User: An arginine sits beside a run of leucines on a helix of my target, a DUF1499 domain-containing protein from Aurantimonas. How does my 70-residue minibinder meet that site?

Target: MWTERQSMAHLLEALWIRLGGPADQGPVDLATLTRRSVPNDSVAASPGATAARVDVALPVFALPPQALLARLDVALAEDGDVVRVDHGQTPNYRRYVARSAVLRFPDTIDVDAFGAPDGTLMRIYARSLLGRADLGANARRLSRWAELLANAAR

Starting binder: MTRKEAQDAFRALYKEAKRRRRAGLPPLDDDLFGPGSLYEKLVRAMRELFKHMTDDEIEAFFDELDEETR

Folding the sequences together gives this model.
């Protein structure tokens, strides 16, 4: 049964795609972001970066936008449950699919960073593919990402 | 539970999720972890498939179900 866990993970991922569509939900325009009416999304953002309701505060960063995003990628590379899925054609924007460790429940996460007078602002939007409630999972993930950024962006 | 029983149980759940999606509804329940949710039932039924089938057989079975629900 223990060897079936990796087989189970791959088959669960395939099942969710067959039933719910691609794990990558496609890009969201973070500049005009609106929150879902159901509790399966979360926002992390620097002050003033978005009109949307923010669950996780991010600071204004000293690093330029591309350097900040690169530091995030490096920090996330250690997380085997997160895969970058955009193709790098939009400057200062990245998108990821994250999956829960056991049930492989997919979430899509958009990130951008941009310059402002006081430094670099960042926006992160996470949302679930399946179900209408994430039980706080996306907000907890974004809190962890905020900690990674605080460590990586000094 | 026999292989056929596990397959029949999974098929019924799979078809229900597909029916919901074709009707413009979410394929899974609003509360994924609620009692009797389709998500929880699908995961349990998948575990029963593993008791009777190899990974390759399960993937072939998923392909059969996709043809049945096309």
């Amino acid at each position: 049964m223990w060897t079936e866990r990796q087989s189970m993970a791959h088959l669960l991922e395939a099942l969710w795609i067959r039933l719910g569509g691609p794990a990558d939900q496609g890009p969201v325009d973070l500049a005009t972001l609106t929150r879902r009416s159901v509790p399966n999304d979360s926002v992390a953002a620097s002050p003033g970066a978005t009109a949307a309701r923010v669950d996780v505060a991010l600071p204004v960063f000293a690093l330029p936008p591309q350097a900040l995003l690169a530091r995030l990628d490096v920090a996330l590379a250690e997380d085997g449950d997160v895969v970058r899925v955009d193709h790098g054609q939009t400057p200062n924007y990245r998108r990821y699919v994250a999956r829960s460790a056991v049930l492989r429940f997919p979430d899509t996460i958009d990130v951008d960073a941009f310059g402002a007078p006081d430094g670099t602002l960042m926006r992160i939007y996470a949302r679930s593919l399946l179900g209408r409630a994430d039980l706080g999972a996306n907000a907890r993930r974004l809190s962890r990402w905020a900690e990674l950024l605080a460590n990586a962006a000094r | 539970m026999t292989r056929k029983e596990a397959q029949d149980a999974f098929r019924a759940l799979y078809k229900e999720a597909k029916r919901r999606r074709r009707a413009g509804l979410p394929p899974l329940d609003d509360d994924l972890f609620g009692p009797g949710s389709l998500y929880e039932k699908l995961v349990r039924a998948m575990r029963e498939l593993f008791k009777h089938m190899t990974d390759d057989e399960i993937e072939a079975f998923f392909d059969e179900l996709d043809e049945e629900t096309r």

Expert: That arginine, target Arg18, forms salt bridges with binder Asp63 and Asp66. The binder's three helices cover a hydrophobic surface that includes target Met8, Leu11, Leu12, Leu15, Trp16 and Leu19, while a binder loop reaches target Phe105 and Arg132. All structures and binding outcomes here are computed predictions, not experimental measurements.

User: What verdict would you give Arg47Pro for binding the target?

Expert: Unfavourable; predicted binding goes down. Binder Arg47, in helix 2, only grazes target Met8, but with proline the binder cannot be placed reliably. Proline lacks a backbone amide hydrogen and probably disturbs the helix. The starting design remains the running best.

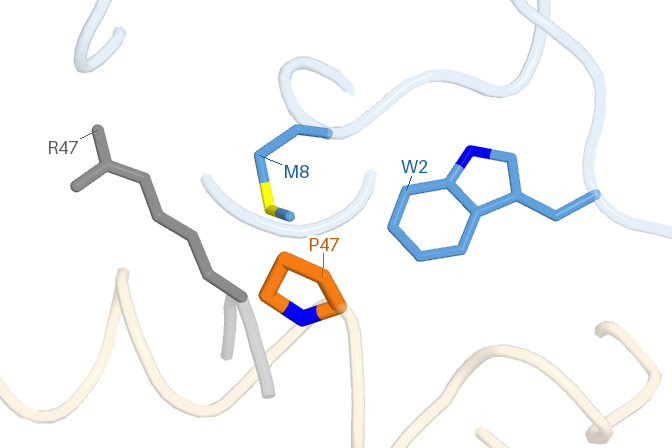
Arg47Pro near target Trp2 and Met8, with the old side chain gray, the new one orange and target residues blue. Only one of the repeated predictions is pictured each time, with dashes for its possible hydrogen bonds; the discussion ignores those that don't recur across predictions.

User: Does Asp55Val compromise recognition of the target?

Expert: No, predicted recognition improves greatly. In binder helix 3, Asp55 hydrogen-bonds to target Ser7. Valine gives up that bond but rests against both Ser7 and target Leu11, suggesting that a nonpolar group suits this edge of the hydrophobic surface better than a charge. This variant becomes the running best.

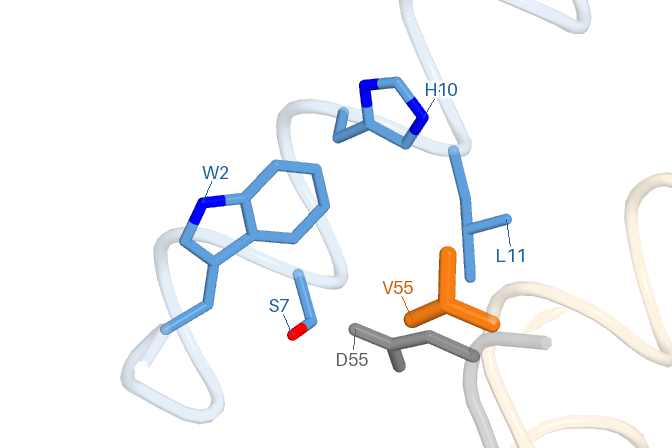
Asp55Val with target Trp2, Ser7, His10 and Leu11.

User: True or false: compared with the running best, Met46Leu changes binding very little.

Expert: False; predicted binding improves. From binder helix 2, methionine touches target Met8, Leu11 and Leu15, whereas leucine trades Leu15 for Leu12. Its branched, less flexible side chain may fit this patch more snugly. Leu46 is carried forward with Val55.

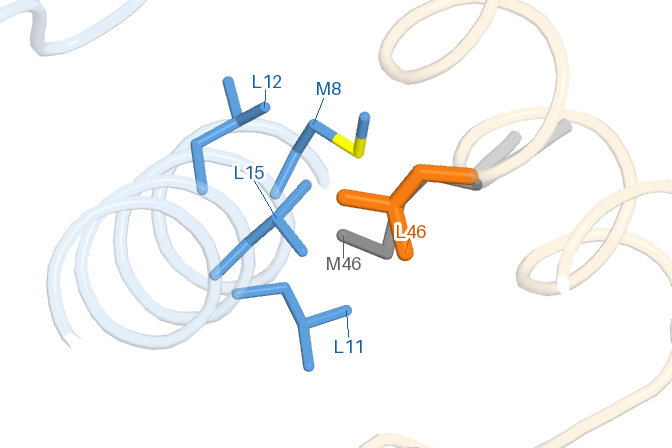
Met46Leu among target Met8, Leu11, Leu12 and Leu15.

User: Would Leu46Gly likely compromise the binder's hold on the target?

Expert: Yes, the modelled hold is far weaker. Leucine's packing against target Met8, Leu11 and Leu12 shrinks to a faint touch on Met8, and binder Val55 loses Leu11 too. Glycine probably leaves a cavity and may also loosen the helix, so leucine stays.

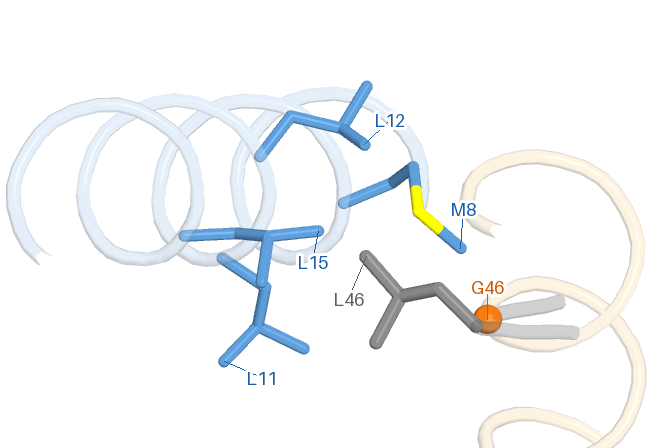
Leu46Gly facing target Met8, Leu11, Leu12 and Leu15.

User: Does the Leu28Ala variant bind more tightly than the running best?

Expert: No, it is predicted to bind about as tightly. Leu28, in the binder loop, leans on target Trp16, while alanine only brushes target Arg132. A new contact between binder Val43 and target Leu12 may offset the loss. The mutation is not kept.

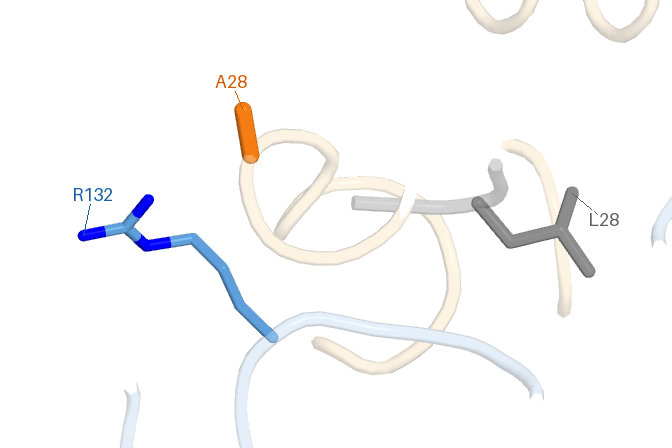
Leu28Ala near target Arg132, with the old binder laid onto the new pose.

User: Give me a call on Tyr39Phe: keep, cut, or indifferent?

Expert: Indifferent; computed binding is essentially flat. Either ring at this position in binder helix 2 meets target Trp16 and Phe105, and phenylalanine adds target Leu103. The hydroxyl appears dispensable, but removing it brings no clear gain, so the running best retains tyrosine.

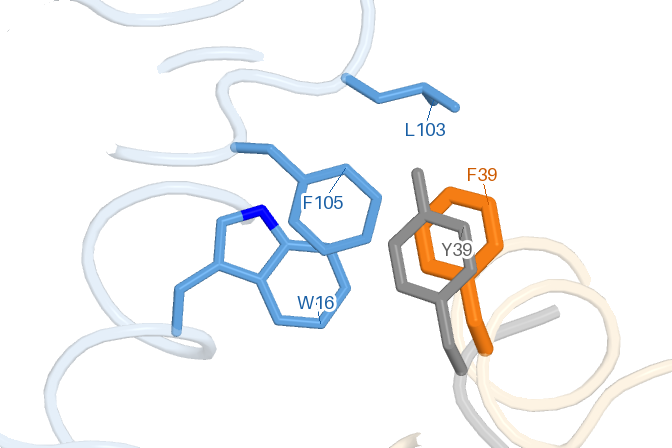
Tyr39Phe beside target Trp16, Leu103 and Phe105.

User: What is your verdict on Asp66Val?

Expert: Unfavourable; predicted binding drops. Valine in binder helix 3 still touches target Arg18 but cannot make aspartate's salt bridge. The same substitution helps at binder position 55, so the partner probably makes the difference: here the acid has a positive charge to pair with. Asp66 stays.

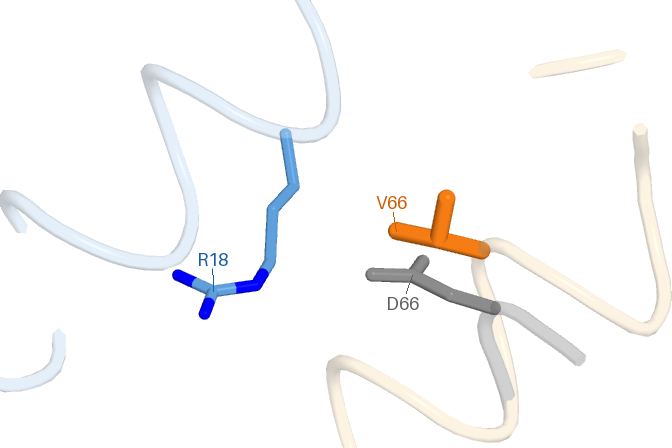
Asp66Val next to target Arg18.

User: Does Asp29Ser compromise recognition?

Expert: No, modelled recognition is about the same. Asp29 in the binder loop lies against target Arg132 without forming a salt bridge, and serine has no lasting target contact. That touch seems to contribute little, and the running best is unchanged.

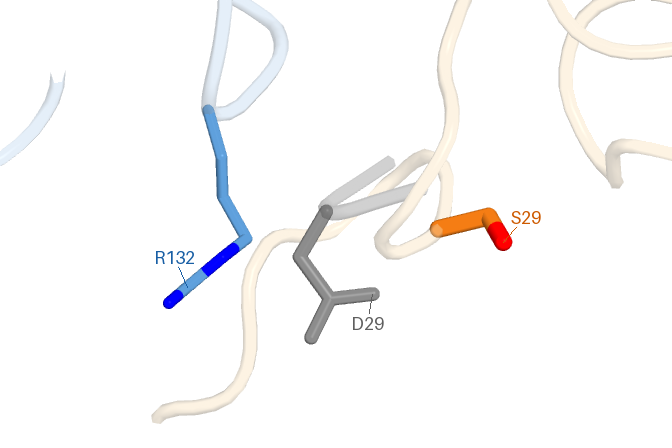
Asp29Ser near target Arg132.

User: True or false: Tyr39Trp makes little difference to binding.

Expert: False; predicted binding deteriorates sharply. Tryptophan keeps tyrosine's contacts with target Trp16 and Phe105, adds target Leu12 and Leu15, and hydrogen-bonds to the backbone of target Leu103. Those gains do not explain the result, though the larger ring may strain the surrounding fit. The variant is dropped.

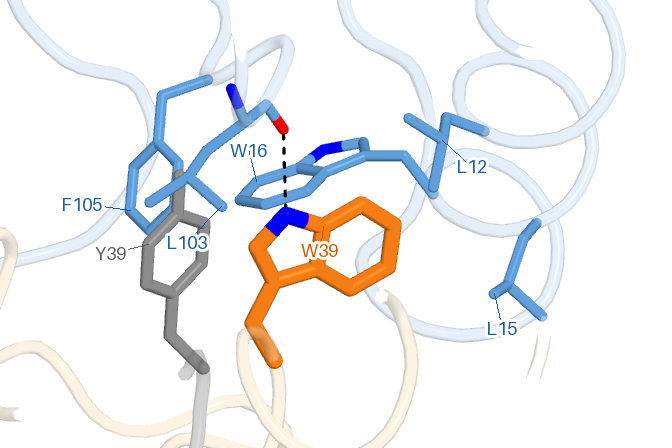
Tyr39Trp among target Leu12, Leu15, Trp16, Leu103 and Phe105.

User: Would Phe10Leu/Leu32Asp likely compromise the hold?

Expert: Unlikely; the hold is expected to stay about the same. In binder helix 1, Leu10 loses phenylalanine's contact with target Leu15. In the binder loop, Asp32 gives up leucine's contacts with target Phe105 and Gly131 and just skims Ala133. Neither original side chain looks essential, although the pairing hides their separate effects. Neither mutation is carried forward.

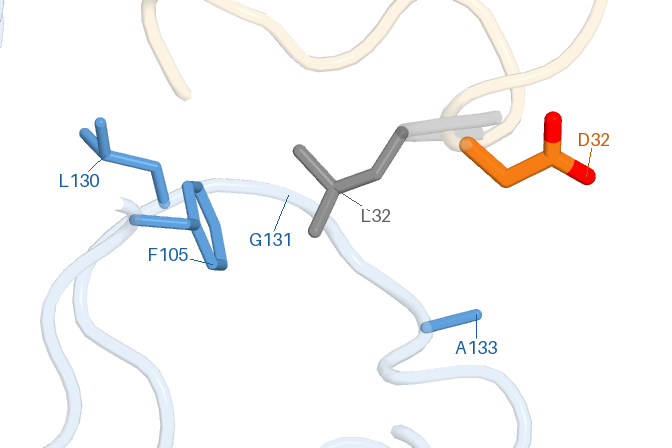
Leu32Asp with target Phe105, Leu130, Gly131 and Ala133.

User: Does the Phe10Trp variant bind more tightly than the running best?

Expert: No, far less tightly in the prediction. Tryptophan touches target Leu15 as phenylalanine does, but binder Phe62 loses Leu15 and binder Phe50 loses target Leu11. The extra bulk plausibly disturbs packing elsewhere in the interface. Phe10 stays.

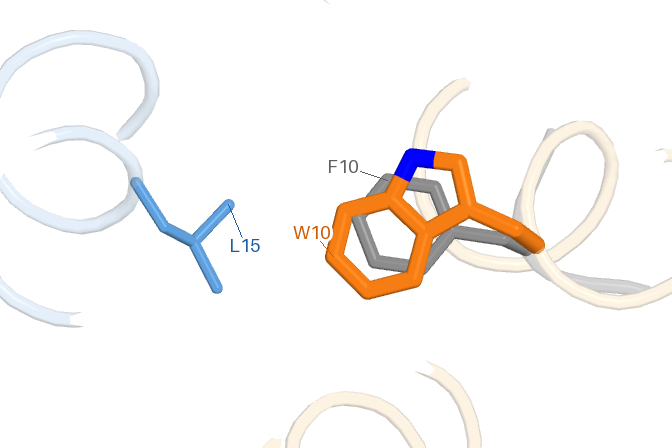
Phe10Trp beside target Leu15.

User: Keep, cut, or indifferent on Leu46Arg?

Expert: Cut; computed binding is much worse. Arginine still reaches target Met8 and Leu12 but loses leucine's contact with target Leu11. It also brings a charge into a hydrophobic patch without gaining a salt bridge to the target, which is probably costly.

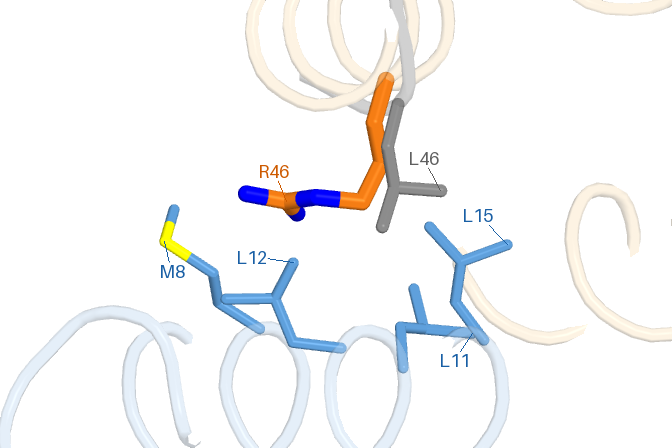
Leu46Arg among target Met8, Leu11, Leu12 and Leu15.

User: What verdict would you give Tyr39Ser/Phe50Arg?

Expert: Favourable; predicted binding goes up. In binder helix 2, Phe50 contacts target Glu4, Ser7 and Leu11, whereas Arg50 lies along target Met8 and forms a salt bridge with Glu4. Binder Ser39 keeps only a trace of tyrosine's contact with target Trp16 and loses Phe105. The new charge pair may drive the gain, but neither mutation is tried alone, so neither can take the credit. Both enter the running best.

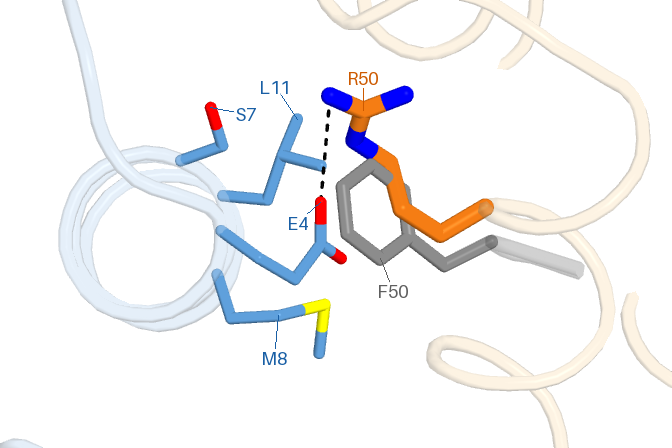
Phe50Arg with target Glu4, Ser7, Met8 and Leu11.

User: Does Phe62Lys compromise recognition of the target?

Expert: No, predicted recognition is largely unaffected. Lysine in binder helix 3 preserves the ring's contacts with target Leu15 and Arg18 and adds a hydrogen bond to the backbone of target Leu11. Its positive charge sits near Arg18, so gain and repulsion may cancel. The binder retains Phe62.

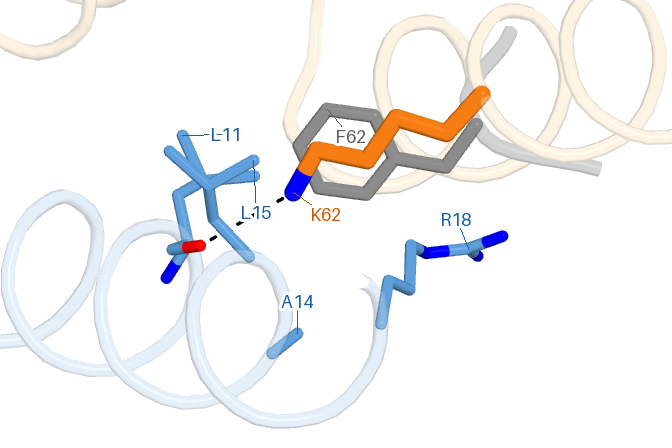
Phe62Lys near target Leu11, Ala14, Leu15 and Arg18.

User: True or false: Leu46Tyr/Arg50Asn changes binding very little.

Expert: False; modelled binding falls steeply. Binder Tyr46 keeps leucine's partners, target Met8, Leu11 and Leu12, and hydrogen-bonds to the Met8 backbone. Binder Asn50 still touches Met8 but lacks arginine's salt bridge to target Glu4. Crowding by the ring, the lost charge pair, or both could be responsible. Neither mutation is kept.

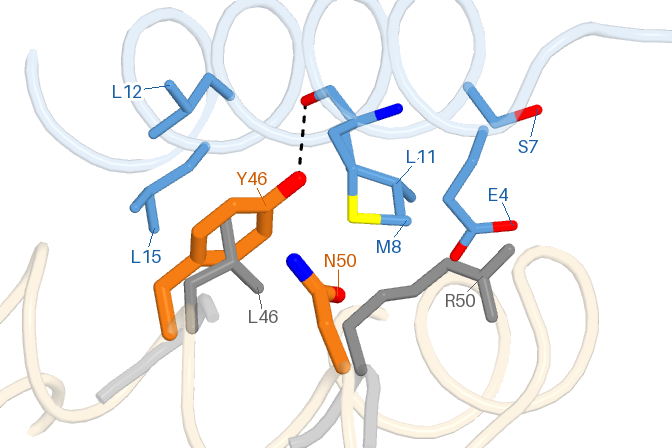
Leu46Tyr/Arg50Asn with target Glu4, Ser7, Met8, Leu11, Leu12 and Leu15.

User: Would Phe10Val likely compromise the binder's hold?

Expert: Unlikely; the predicted hold hardly changes. Valine lacks phenylalanine's steady contact with target Leu15, but binder Leu42 now touches that residue and may compensate. This fits a position that tolerates smaller side chains better than a larger one. The running best keeps Phe10.

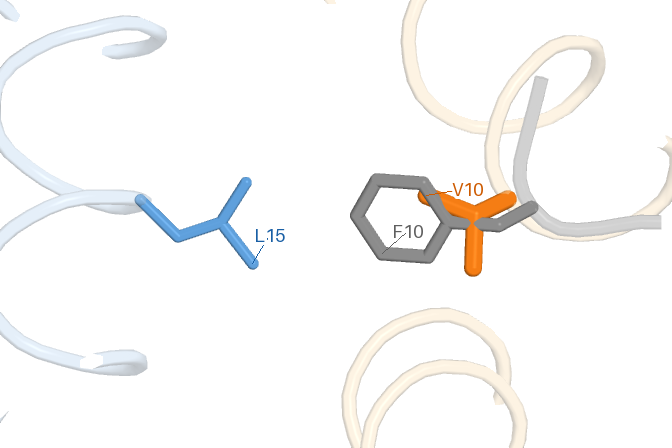
Phe10Val near target Leu15.

User: Does the Ala17Ser variant bind more tightly than the running best?

Expert: Yes, it is predicted to bind more tightly, and it becomes the running best. Alanine and serine in binder helix 1 both sit against target Leu19, and the hydroxyl makes no hydrogen bond to the target. A backbone hydrogen bond between binder Asp30 and target Ala133 even disappears, so the contacts leave this gain unexplained.

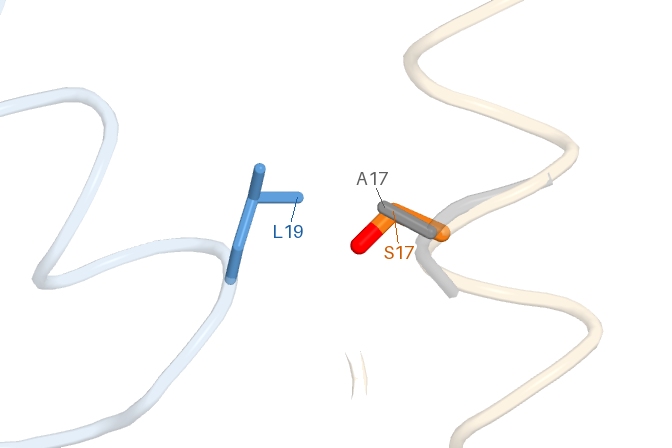
Ala17Ser beside target Leu19.

User: Which design is best overall?

Expert: The one carrying Ala17Ser/Tyr39Ser/Met46Leu/Phe50Arg/Asp55Val. Its predicted binding is far better than the starting design's, and its interface is modelled with confidence.

Final binder: MTRKEAQDAFRALYKESKRRRRAGLPPLDDDLFGPGSLSEKLVRALRELRKHMTVDEIEAFFDELDEETR

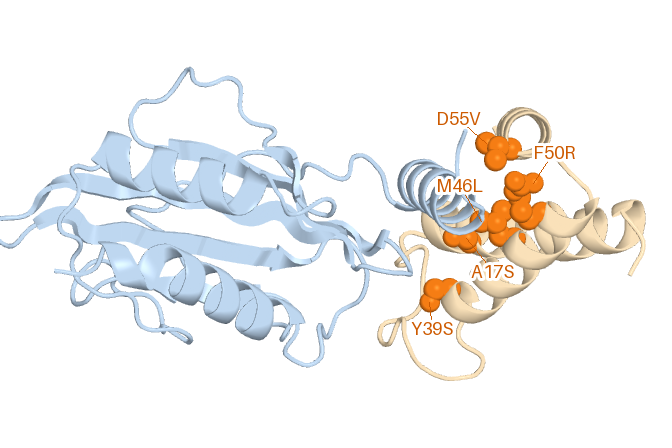
The whole final complex, with the target pale blue, the binder pale orange and side chains that differ from the start as orange spheres.

User: What does this target want from a binder?

Expert: The predictions favour compact hydrophobic side chains around target Leu11: leucine at binder position 46 and valine at 55. Beside that patch they favour complementary charges, with binder Asp66 joining Asp63 at target Arg18. Binder Arg50 pairs with target Glu4, though its benefit is seen only together with binder Ser39. Serine is preferred to alanine at binder position 17, for unclear reasons.

Binder positions 10, 28, 29, 32 and 62 each tolerate some change. The predictions argue against proline at binder position 47, glycine or arginine at 46, valine in place of the acid at 66, and tryptophan at 10 or 39. Side chains that match the local space and charge appear to matter more than extra contacts.